The target is the bacterial ATP synthase epsilon chain.

Target sequence: MSSATMTTENTFKFALVSPERILMSEDIKMVTVPGDDGDFGVLPNHAPLLSSLRDGIAVILRADGTEEKVFVSGGFADVNDNVCTILAEDAAALSDLDRAALEAEREKTSEHLKMVDEEEHDDLIKRTRLVRKLERIETKLALIA

Starting minibinder sequence: MSELEKIFRKVARSALEHMEKNGDKYGNPEEKKEGIKELKKILGADDDDEFVEKLFDFLVNFLKRFQ

Every structure and binding outcome here comes from computational prediction, and none has been measured by experiment.

## Mutant 1

Looking at leucine 4 to phenylalanine, isoleucine 7 to phenylalanine and glutamate 17 to glutamine, the predicted binding verdict is strongly unfavorable against the template, the best design so far and initially the starting sequence.

In the binder's first helix, Leu4 lies against target Val17, Glu20, Arg21 and Ile22. Phe4 leaves Ile22 for Ser18 and Pro19, while Phe7 adds target Ala15 to its contacts. Binder Gln17 keeps the hydrogen bond to target Asn80, but binder Asp57 approaches the like-charged target Glu89. The rings may be too bulky for a surface that accommodates branched aliphatic side chains.

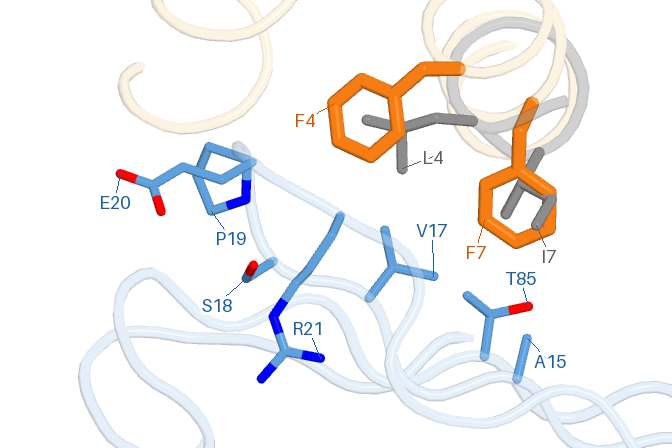
Leucine 4 and isoleucine 7 to phenylalanine near target Val17, Pro19 and Arg21, with old side chains gray, new ones orange and target residues blue. The close-ups each come from a single predicted structure, whose polar contacts are dashed; only those that persist from model to model count as bonds in the text.

## Mutant 2

Isoleucine 7 to phenylalanine, glutamate 17 to glutamine, phenylalanine 56 to serine and lysine 64 to glutamine vs. the template: far weaker predicted binding.

No reliable binding orientation emerges, so only the old contacts offer clues. Phe56, in the binder's third helix, covers target Pro19, Leu87, Ala88 and Glu89, an area serine could hardly fill. That is a plausible cause, although two of the other substitutions also appear in mutant 1.

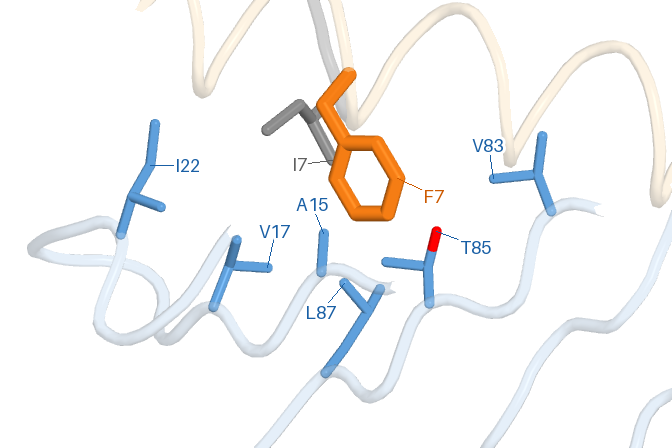
Isoleucine 7 to phenylalanine, superimposed on the template's pose, near target Ala15, Val17 and Ile22.

## Mutant 3

Upon changing leucine 4 to phenylalanine, leucine 59 to lysine, lysine 64 to methionine and glutamine 67 to tyrosine, the complex is predicted to form far less readily.

Again the binder cannot be placed with confidence. In the template, binder Leu59 rests on target Phe76, and binder Gln67 hydrogen-bonds to the backbone of target Leu50. Lysine would bring a charge to a nonpolar contact, and tyrosine may not reproduce the amide's bond.

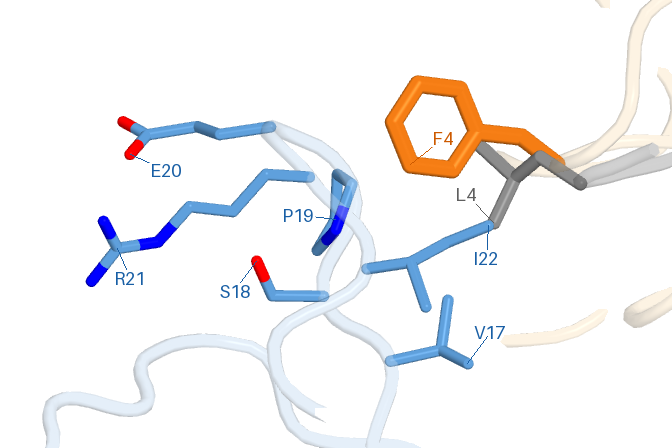
Leucine 4 to phenylalanine beside target residues Val17 through Ile22.

## Mutant 4

For glutamate 3 to alanine, leucine 4 to proline, phenylalanine 8 to serine and leucine 59 to phenylalanine, the computed verdict is strongly unfavorable.

Binder Ala3 still meets target Ile22, but Pro4 retains only target Arg21. Binder Phe8 lay on target Val17, Ser18 and Leu87, whereas Ser8 merely grazes the patch. Binder Phe59 gains target Leu50, and binder Lys64 pairs with target Asp36, apparently too little to offset the first helix's lost hydrophobic cover.

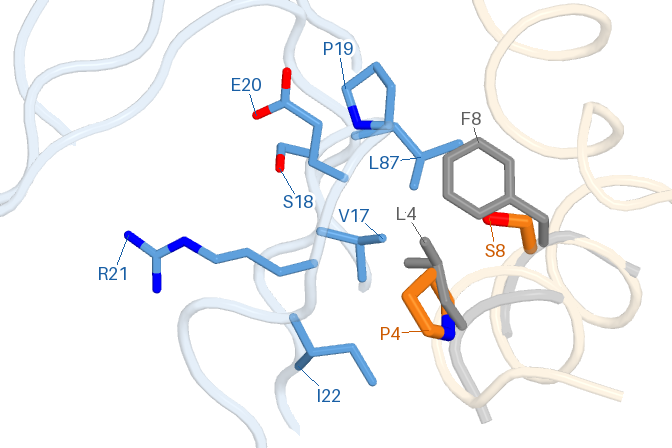
Leucine 4 to proline and phenylalanine 8 to serine near target Val17, Arg21 and Leu87.

## Mutant 5

Set against the template, glutamate 3 to lysine, leucine 4 to proline, serine 14 to aspartate and alanine 15 to phenylalanine give weaker predicted binding.

Binder Pro4 again holds only target Arg21, and Lys3 slips back from target Ile22. Binder Ser14 hydrogen-bonded to target Asp78 and Asn80; Asp14 loses these bonds and sets one carboxylate near another, which is likely repulsive. Binder Phe15 does settle against target Leu50, but any benefit is masked.

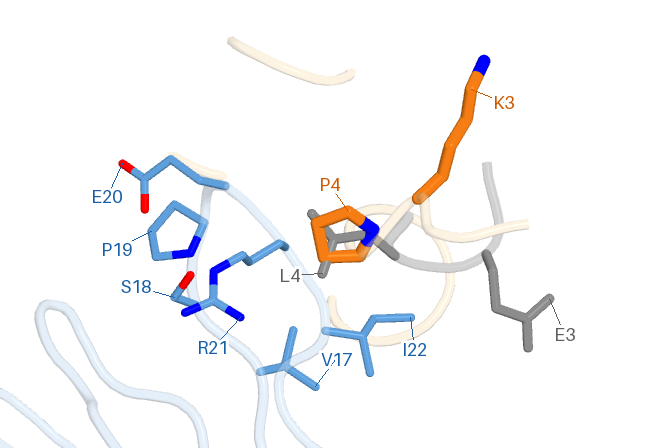
Leucine 4 to proline and glutamate 3 to lysine near target Glu20, Arg21 and Ile22.

## Mutant 6

With phenylalanine 8 to tyrosine, serine 14 to asparagine, aspartate 46 to glutamate and valine 52 to isoleucine, the complex is predicted to form more readily. This mutant becomes the template.

Binder Tyr8 preserves the ring's packing and adds a hydrogen bond to the backbone of target Ser18. Binder Asn14, a neutral donor, bonds to target Asp78 and lies against Asn80, although binder Glu17 loses its bond to the latter. Binder Ile52 stays on target Pro19, and loop residue Glu46 makes no lasting contact. The tyrosine hydroxyl is an attractive explanation, but its contribution is not isolated.

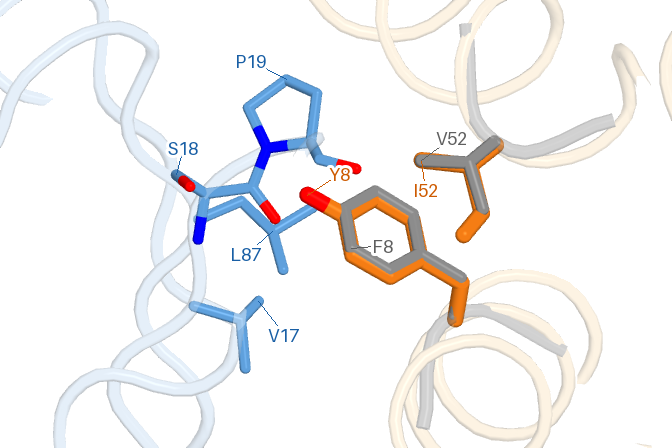
Phenylalanine 8 to tyrosine and valine 52 to isoleucine near target Val17, Ser18, Pro19 and Leu87.

## Mutant 7

Looking at glutamate 3 to aspartate, leucine 4 to tyrosine, tyrosine 26 to proline and leucine 63 to serine, the predicted verdict is strongly unfavorable.

Binder Tyr4 hydrogen-bonds to the target backbone from Ser18 to Glu20, yet binder Tyr8 loses its packing on Ser18 and binder Val11 leaves target Leu87. Binder Ser63 offers target Phe76 less nonpolar surface than leucine did, while positions 3 and 26 have little or no contact. New hydrogen bonds may be poor compensation for disturbed packing.

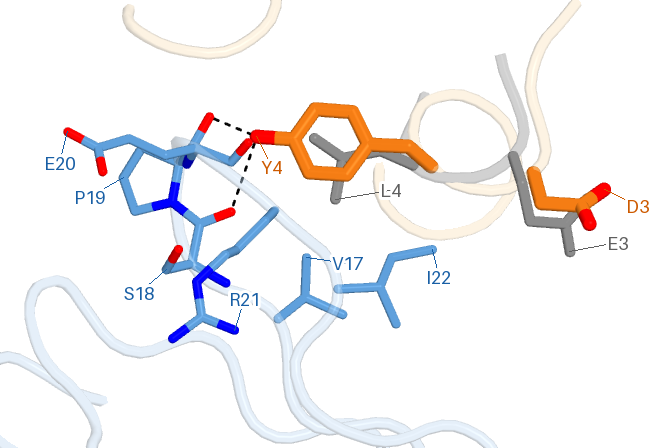
Leucine 4 to tyrosine and glutamate 3 to aspartate beside target residues Val17 through Ile22.

## Mutant 8

Glutamate 3 to aspartate, lysine 10 to aspartate, valine 11 to glutamate and leucine 59 to phenylalanine vs. the template: much weaker in the prediction.

Binder Val11 sits on target Asp78, Thr85 and Leu87. Glu11 puts a negative charge beside Asp78, and binder Asn14 loses its bond to that residue. The two new aspartates do not engage the target, and Phe59 remains on target Phe76. Repulsion at Asp78 is a likely contributor, echoing mutant 5.

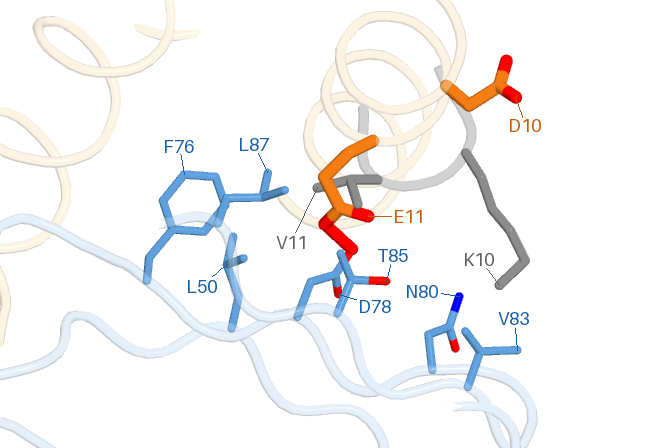
Valine 11 to glutamate and lysine 10 to aspartate near target Phe76, Asp78, Thr85 and Leu87.

## Mutant 9

Upon changing glycine 35 to isoleucine, leucine 55 to valine and valine 60 to alanine, the modelled complex forms more readily. All three pass into the template.

None of the old side chains touches the target steadily, and Ile35, in the second helix, and Val55 stay clear too. Ala60, however, reaches target Phe76, as does binder Phe56, while binder Leu63 gains target Leu50 and Ser52. Smaller side chains may let the third helix seat more closely, although binder Lys64 leaves Ser52.

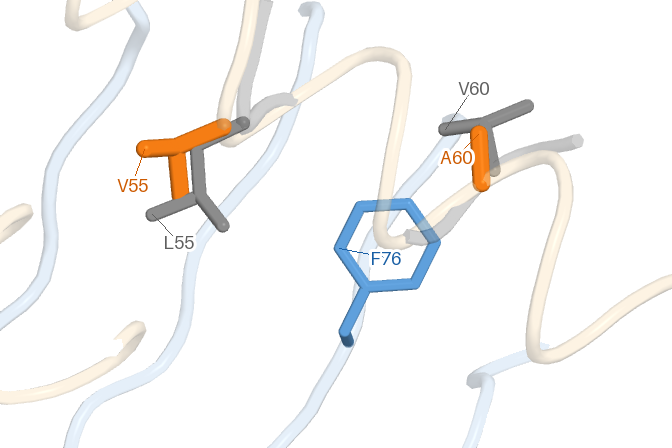
Valine 60 to alanine and leucine 55 to valine, with target Phe76.

## Mutant 10

For leucine 4 to methionine, tyrosine 8 to leucine, asparagine 14 to arginine and phenylalanine 56 to asparagine, the computed binding verdict is strongly unfavorable.

The binder shifts on the target. Its Met4 loses target Val17, Leu8 cannot bond to target Ser18, and Arg14 bonds to the backbone of target Asn80 instead of pairing with Asp78. Binder Asn56 keeps only target Pro19. Removing both rings from around target Leu87 probably undermines the hydrophobic center of the interface.

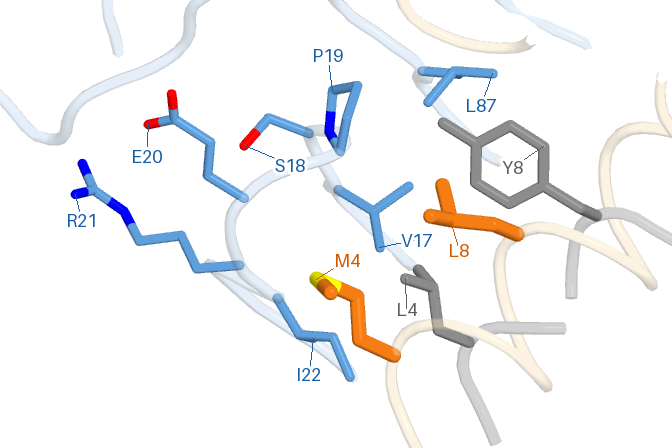
Leucine 4 to methionine and tyrosine 8 to leucine near target Val17, Ser18, Ile22 and Leu87.

## Mutant 11

Compared with the template, lysine 10 to leucine, glutamate 17 to tyrosine and alanine 60 to serine give roughly equivalent predicted binding. They are not retained.

Binder Leu10 only brushes target Val83, Tyr17 gives up a marginal contact with target Asn80, and Ser60 loosens from target Phe76. Binder Asn14 gains a bond to Asn80. These positions appear peripheral, or their small effects cancel.

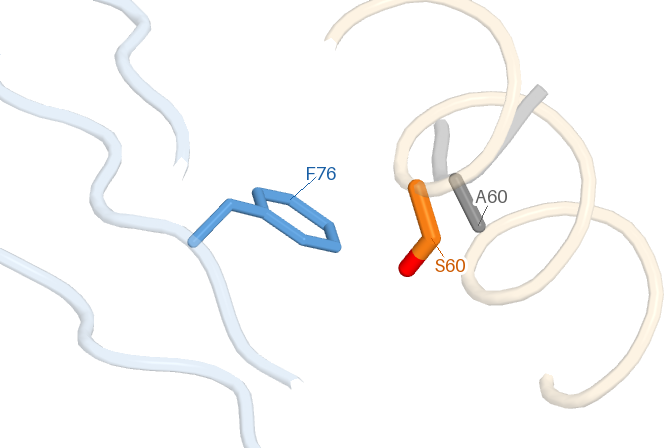
Alanine 60 to serine beside target Phe76.

## Mutant 12

With leucine 59 to isoleucine, phenylalanine 62 to serine and leucine 63 to valine, the complex is expected to form less readily.

Binder Ile59 keeps target Phe76 and adds Leu50, which binder Ser62 no longer touches. The shorter Val63 lies along target Leu50, Ser51 and Ser52 but loses Phe76. Reduced reach may matter, as may the introduction of two β-branched residues, which favor helices less than leucine does.

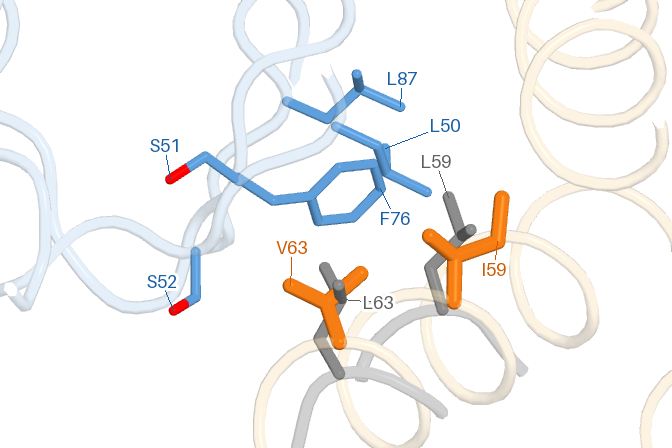
Leucine 63 to valine and leucine 59 to isoleucine near target Leu50, Ser52 and Phe76.

## Mutant 13

Looking at lysine 21 to arginine, glutamate 53 to asparagine, aspartate 57 to glutamine and phenylalanine 62 to histidine, the predicted verdict is favorable. This becomes the new template.

Direct contacts explain little: binder Arg21 skims target Pro48, Asn53 skims target Pro19, Gln57 touches nothing steadily, and His62 gives up target Leu50. Binder Ala60 also leaves target Phe76. Binder Lys64, though, gains a salt bridge to target Asp36 and contact with Ser52. Removing two carboxylates may suit a site bearing Asp36, Asp78 and Glu89.

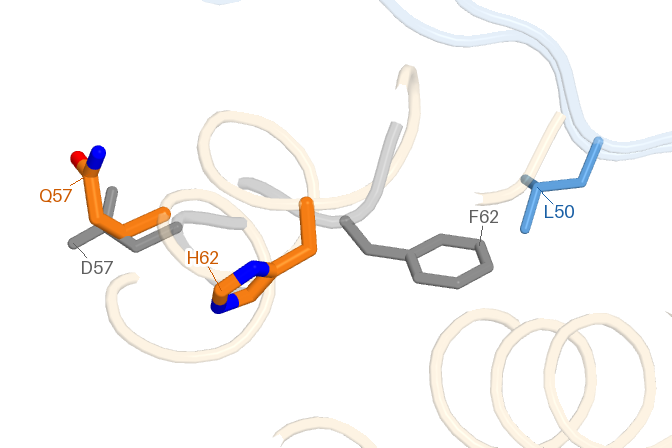
Phenylalanine 62 to histidine and aspartate 57 to glutamine, with target Leu50.

## Mutant 14

Methionine 1 to proline, methionine 19 to alanine and phenylalanine 58 to tryptophan vs. the template: about equivalent in the prediction. The template stands.

None of these positions engages the target before or after substitution, consistent with the neutral result. Binder Gln67 loses a bond to the backbone of target Ser52 at no evident cost.

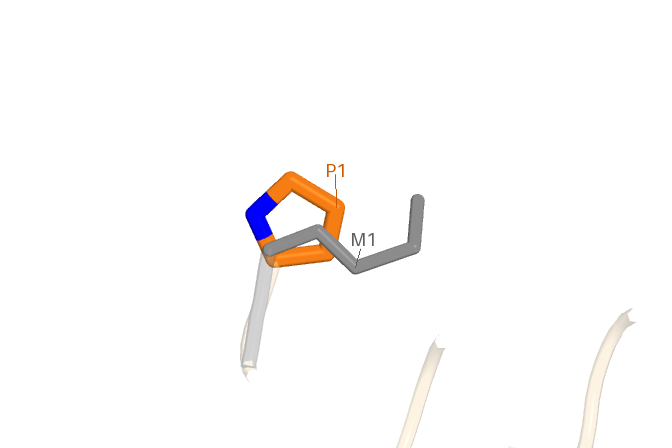
Methionine 1 to proline, with no target residue near enough to be shown.

## Mutant 15

Upon changing alanine 12 to glycine, histidine 18 to phenylalanine, alanine 45 to isoleucine and histidine 62 to asparagine, the complex is predicted to form far less readily.

No dependable bound structure results. Of the original residues, only binder His18 has a steady partner, target Leu50, so contacts say little about the cause. Phenylalanine may fit poorly there, or glycine may destabilize the first helix.

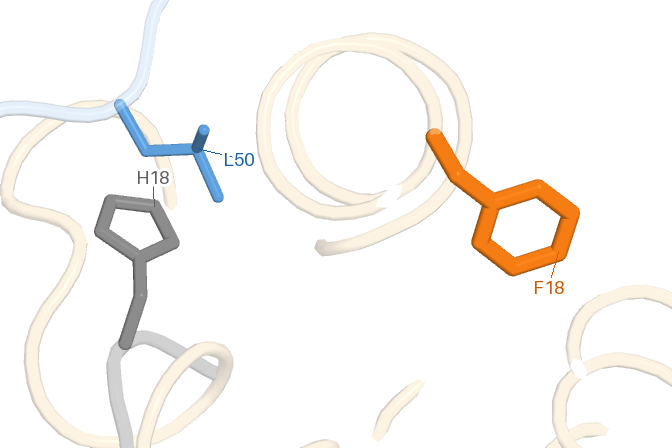
Histidine 18 to phenylalanine, superimposed on the template's pose, beside target Leu50.

## Mutant 16

For leucine 4 to isoleucine, tyrosine 8 to tryptophan and leucine 63 to phenylalanine, the modelled binding verdict is unfavorable.

Binder Ile4 loses target Val17. Trp8 preserves the bond to target Ser18 and adds Pro19, while Phe63 adds target Ser52. Meanwhile binder Phe56 leaves target Leu87 and Ala88, and the salt bridge to target Asp36 disappears. The larger rings may gain their contacts by displacing their neighbors.

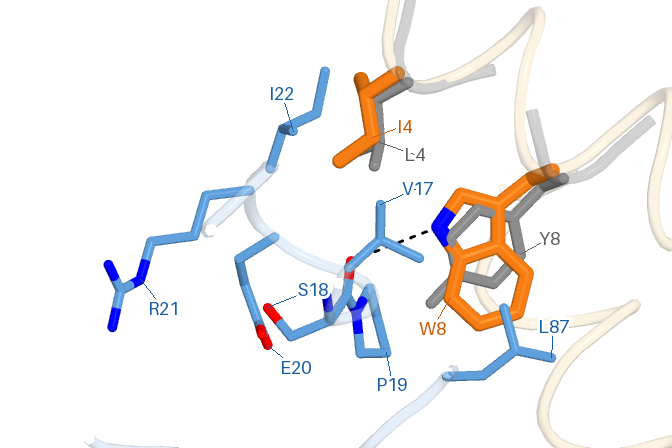
Leucine 4 to isoleucine and tyrosine 8 to tryptophan near target Val17, Ser18, Pro19 and Leu87.

## Mutant 17

Relative to the template, histidine 18 to glutamine, isoleucine 52 to leucine, phenylalanine 56 to lysine and glutamine 67 to asparagine give far weaker predicted binding.

The binder moves. Its Gln18 trades target Leu50 for Pro48, Leu52 leaves target Pro19, and the shorter Asn67 loses glutamine's bonds to target Ser52. Binder Lys56 retains only Pro19, forming no salt bridge with target Glu89. As with serine and asparagine at this position, the phenyl ring's broad nonpolar face seems hard to replace.

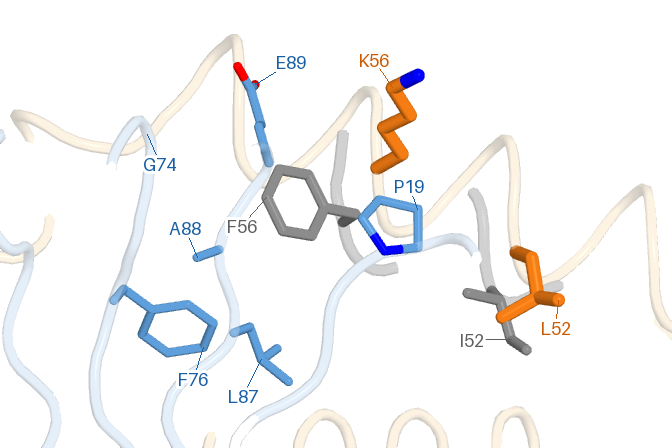
Phenylalanine 56 to lysine and isoleucine 52 to leucine near target Pro19, Phe76, Leu87 and Glu89.

## Mutant 18

With glutamate 3 to aspartate, tyrosine 8 to threonine, isoleucine 52 to phenylalanine and leucine 59 to glutamine, the computed complex forms much less readily.

Binder Thr8 has no lasting target contact. Phe52 spreads onto target Val17, Ser18 and Leu87, the patch tyrosine occupied, but supplies no hydrogen bond. Gln59 sets a polar amide against target Phe76, and Asp3 remains marginal. Covering the patch from another helix does not appear to make up for these losses.

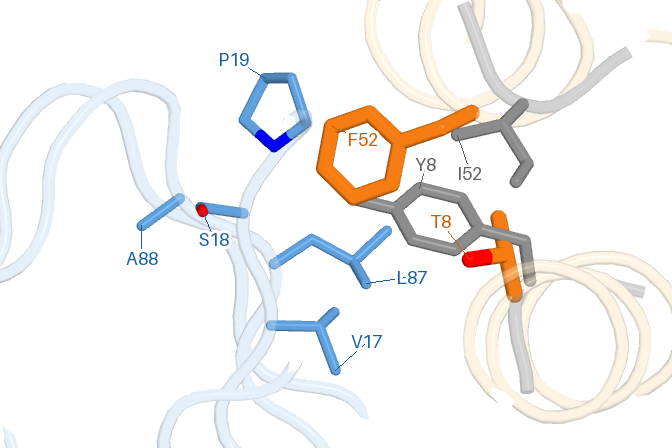
Tyrosine 8 to threonine and isoleucine 52 to phenylalanine near target Val17, Ser18, Pro19 and Leu87.

## The final design and the target's preferences

The best design overall is mutant 13, which includes the substitutions of mutants 6 and 9. Its interface is modelled with confidence, and it is predicted to bind far better than the starting design.

Final sequence: MSELEKIYRKVARNALEHMERNGDKYGNPEEKKEIIKELKKILGAEDDDEFINKVFQFLANHLKRFQ

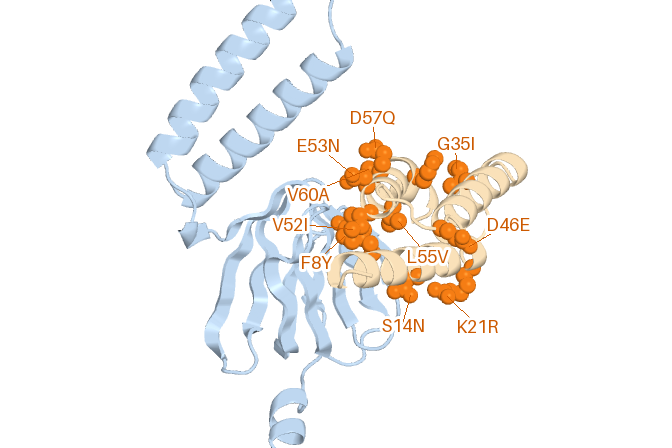
The whole final complex, with the target pale blue, the binder pale orange and side chains that differ from the start as orange spheres.

Because substitutions come in groups, preferences at single positions are inferences. In the binder's first helix, the predictions favor Leu4 and Ile7 over target Val17 and Ile22, and Tyr8 packed on target Leu87 while bonding to the Ser18 backbone. Facing target Asp78, they favor a small nonpolar residue at 11 and a neutral hydrogen-bond donor at 14, with binder His18 against target Leu50.

In the third helix, they favor Ile52 on target Pro19, an aromatic Phe56 spanning target Pro19, Phe76 and Leu87 through Glu89, and leucines at 59 and 63 on target Phe76. At the chain's end, binder Lys64 pairs with target Asp36 and Gln67 bonds to target Ser52.

The predictions disfavor acidic side chains near target Asp78, loss of the rings at binder positions 8 and 56, and changes in size, branching or polarity at leucines 4, 59 and 63. Added contacts seem worthwhile only when the existing packing survives.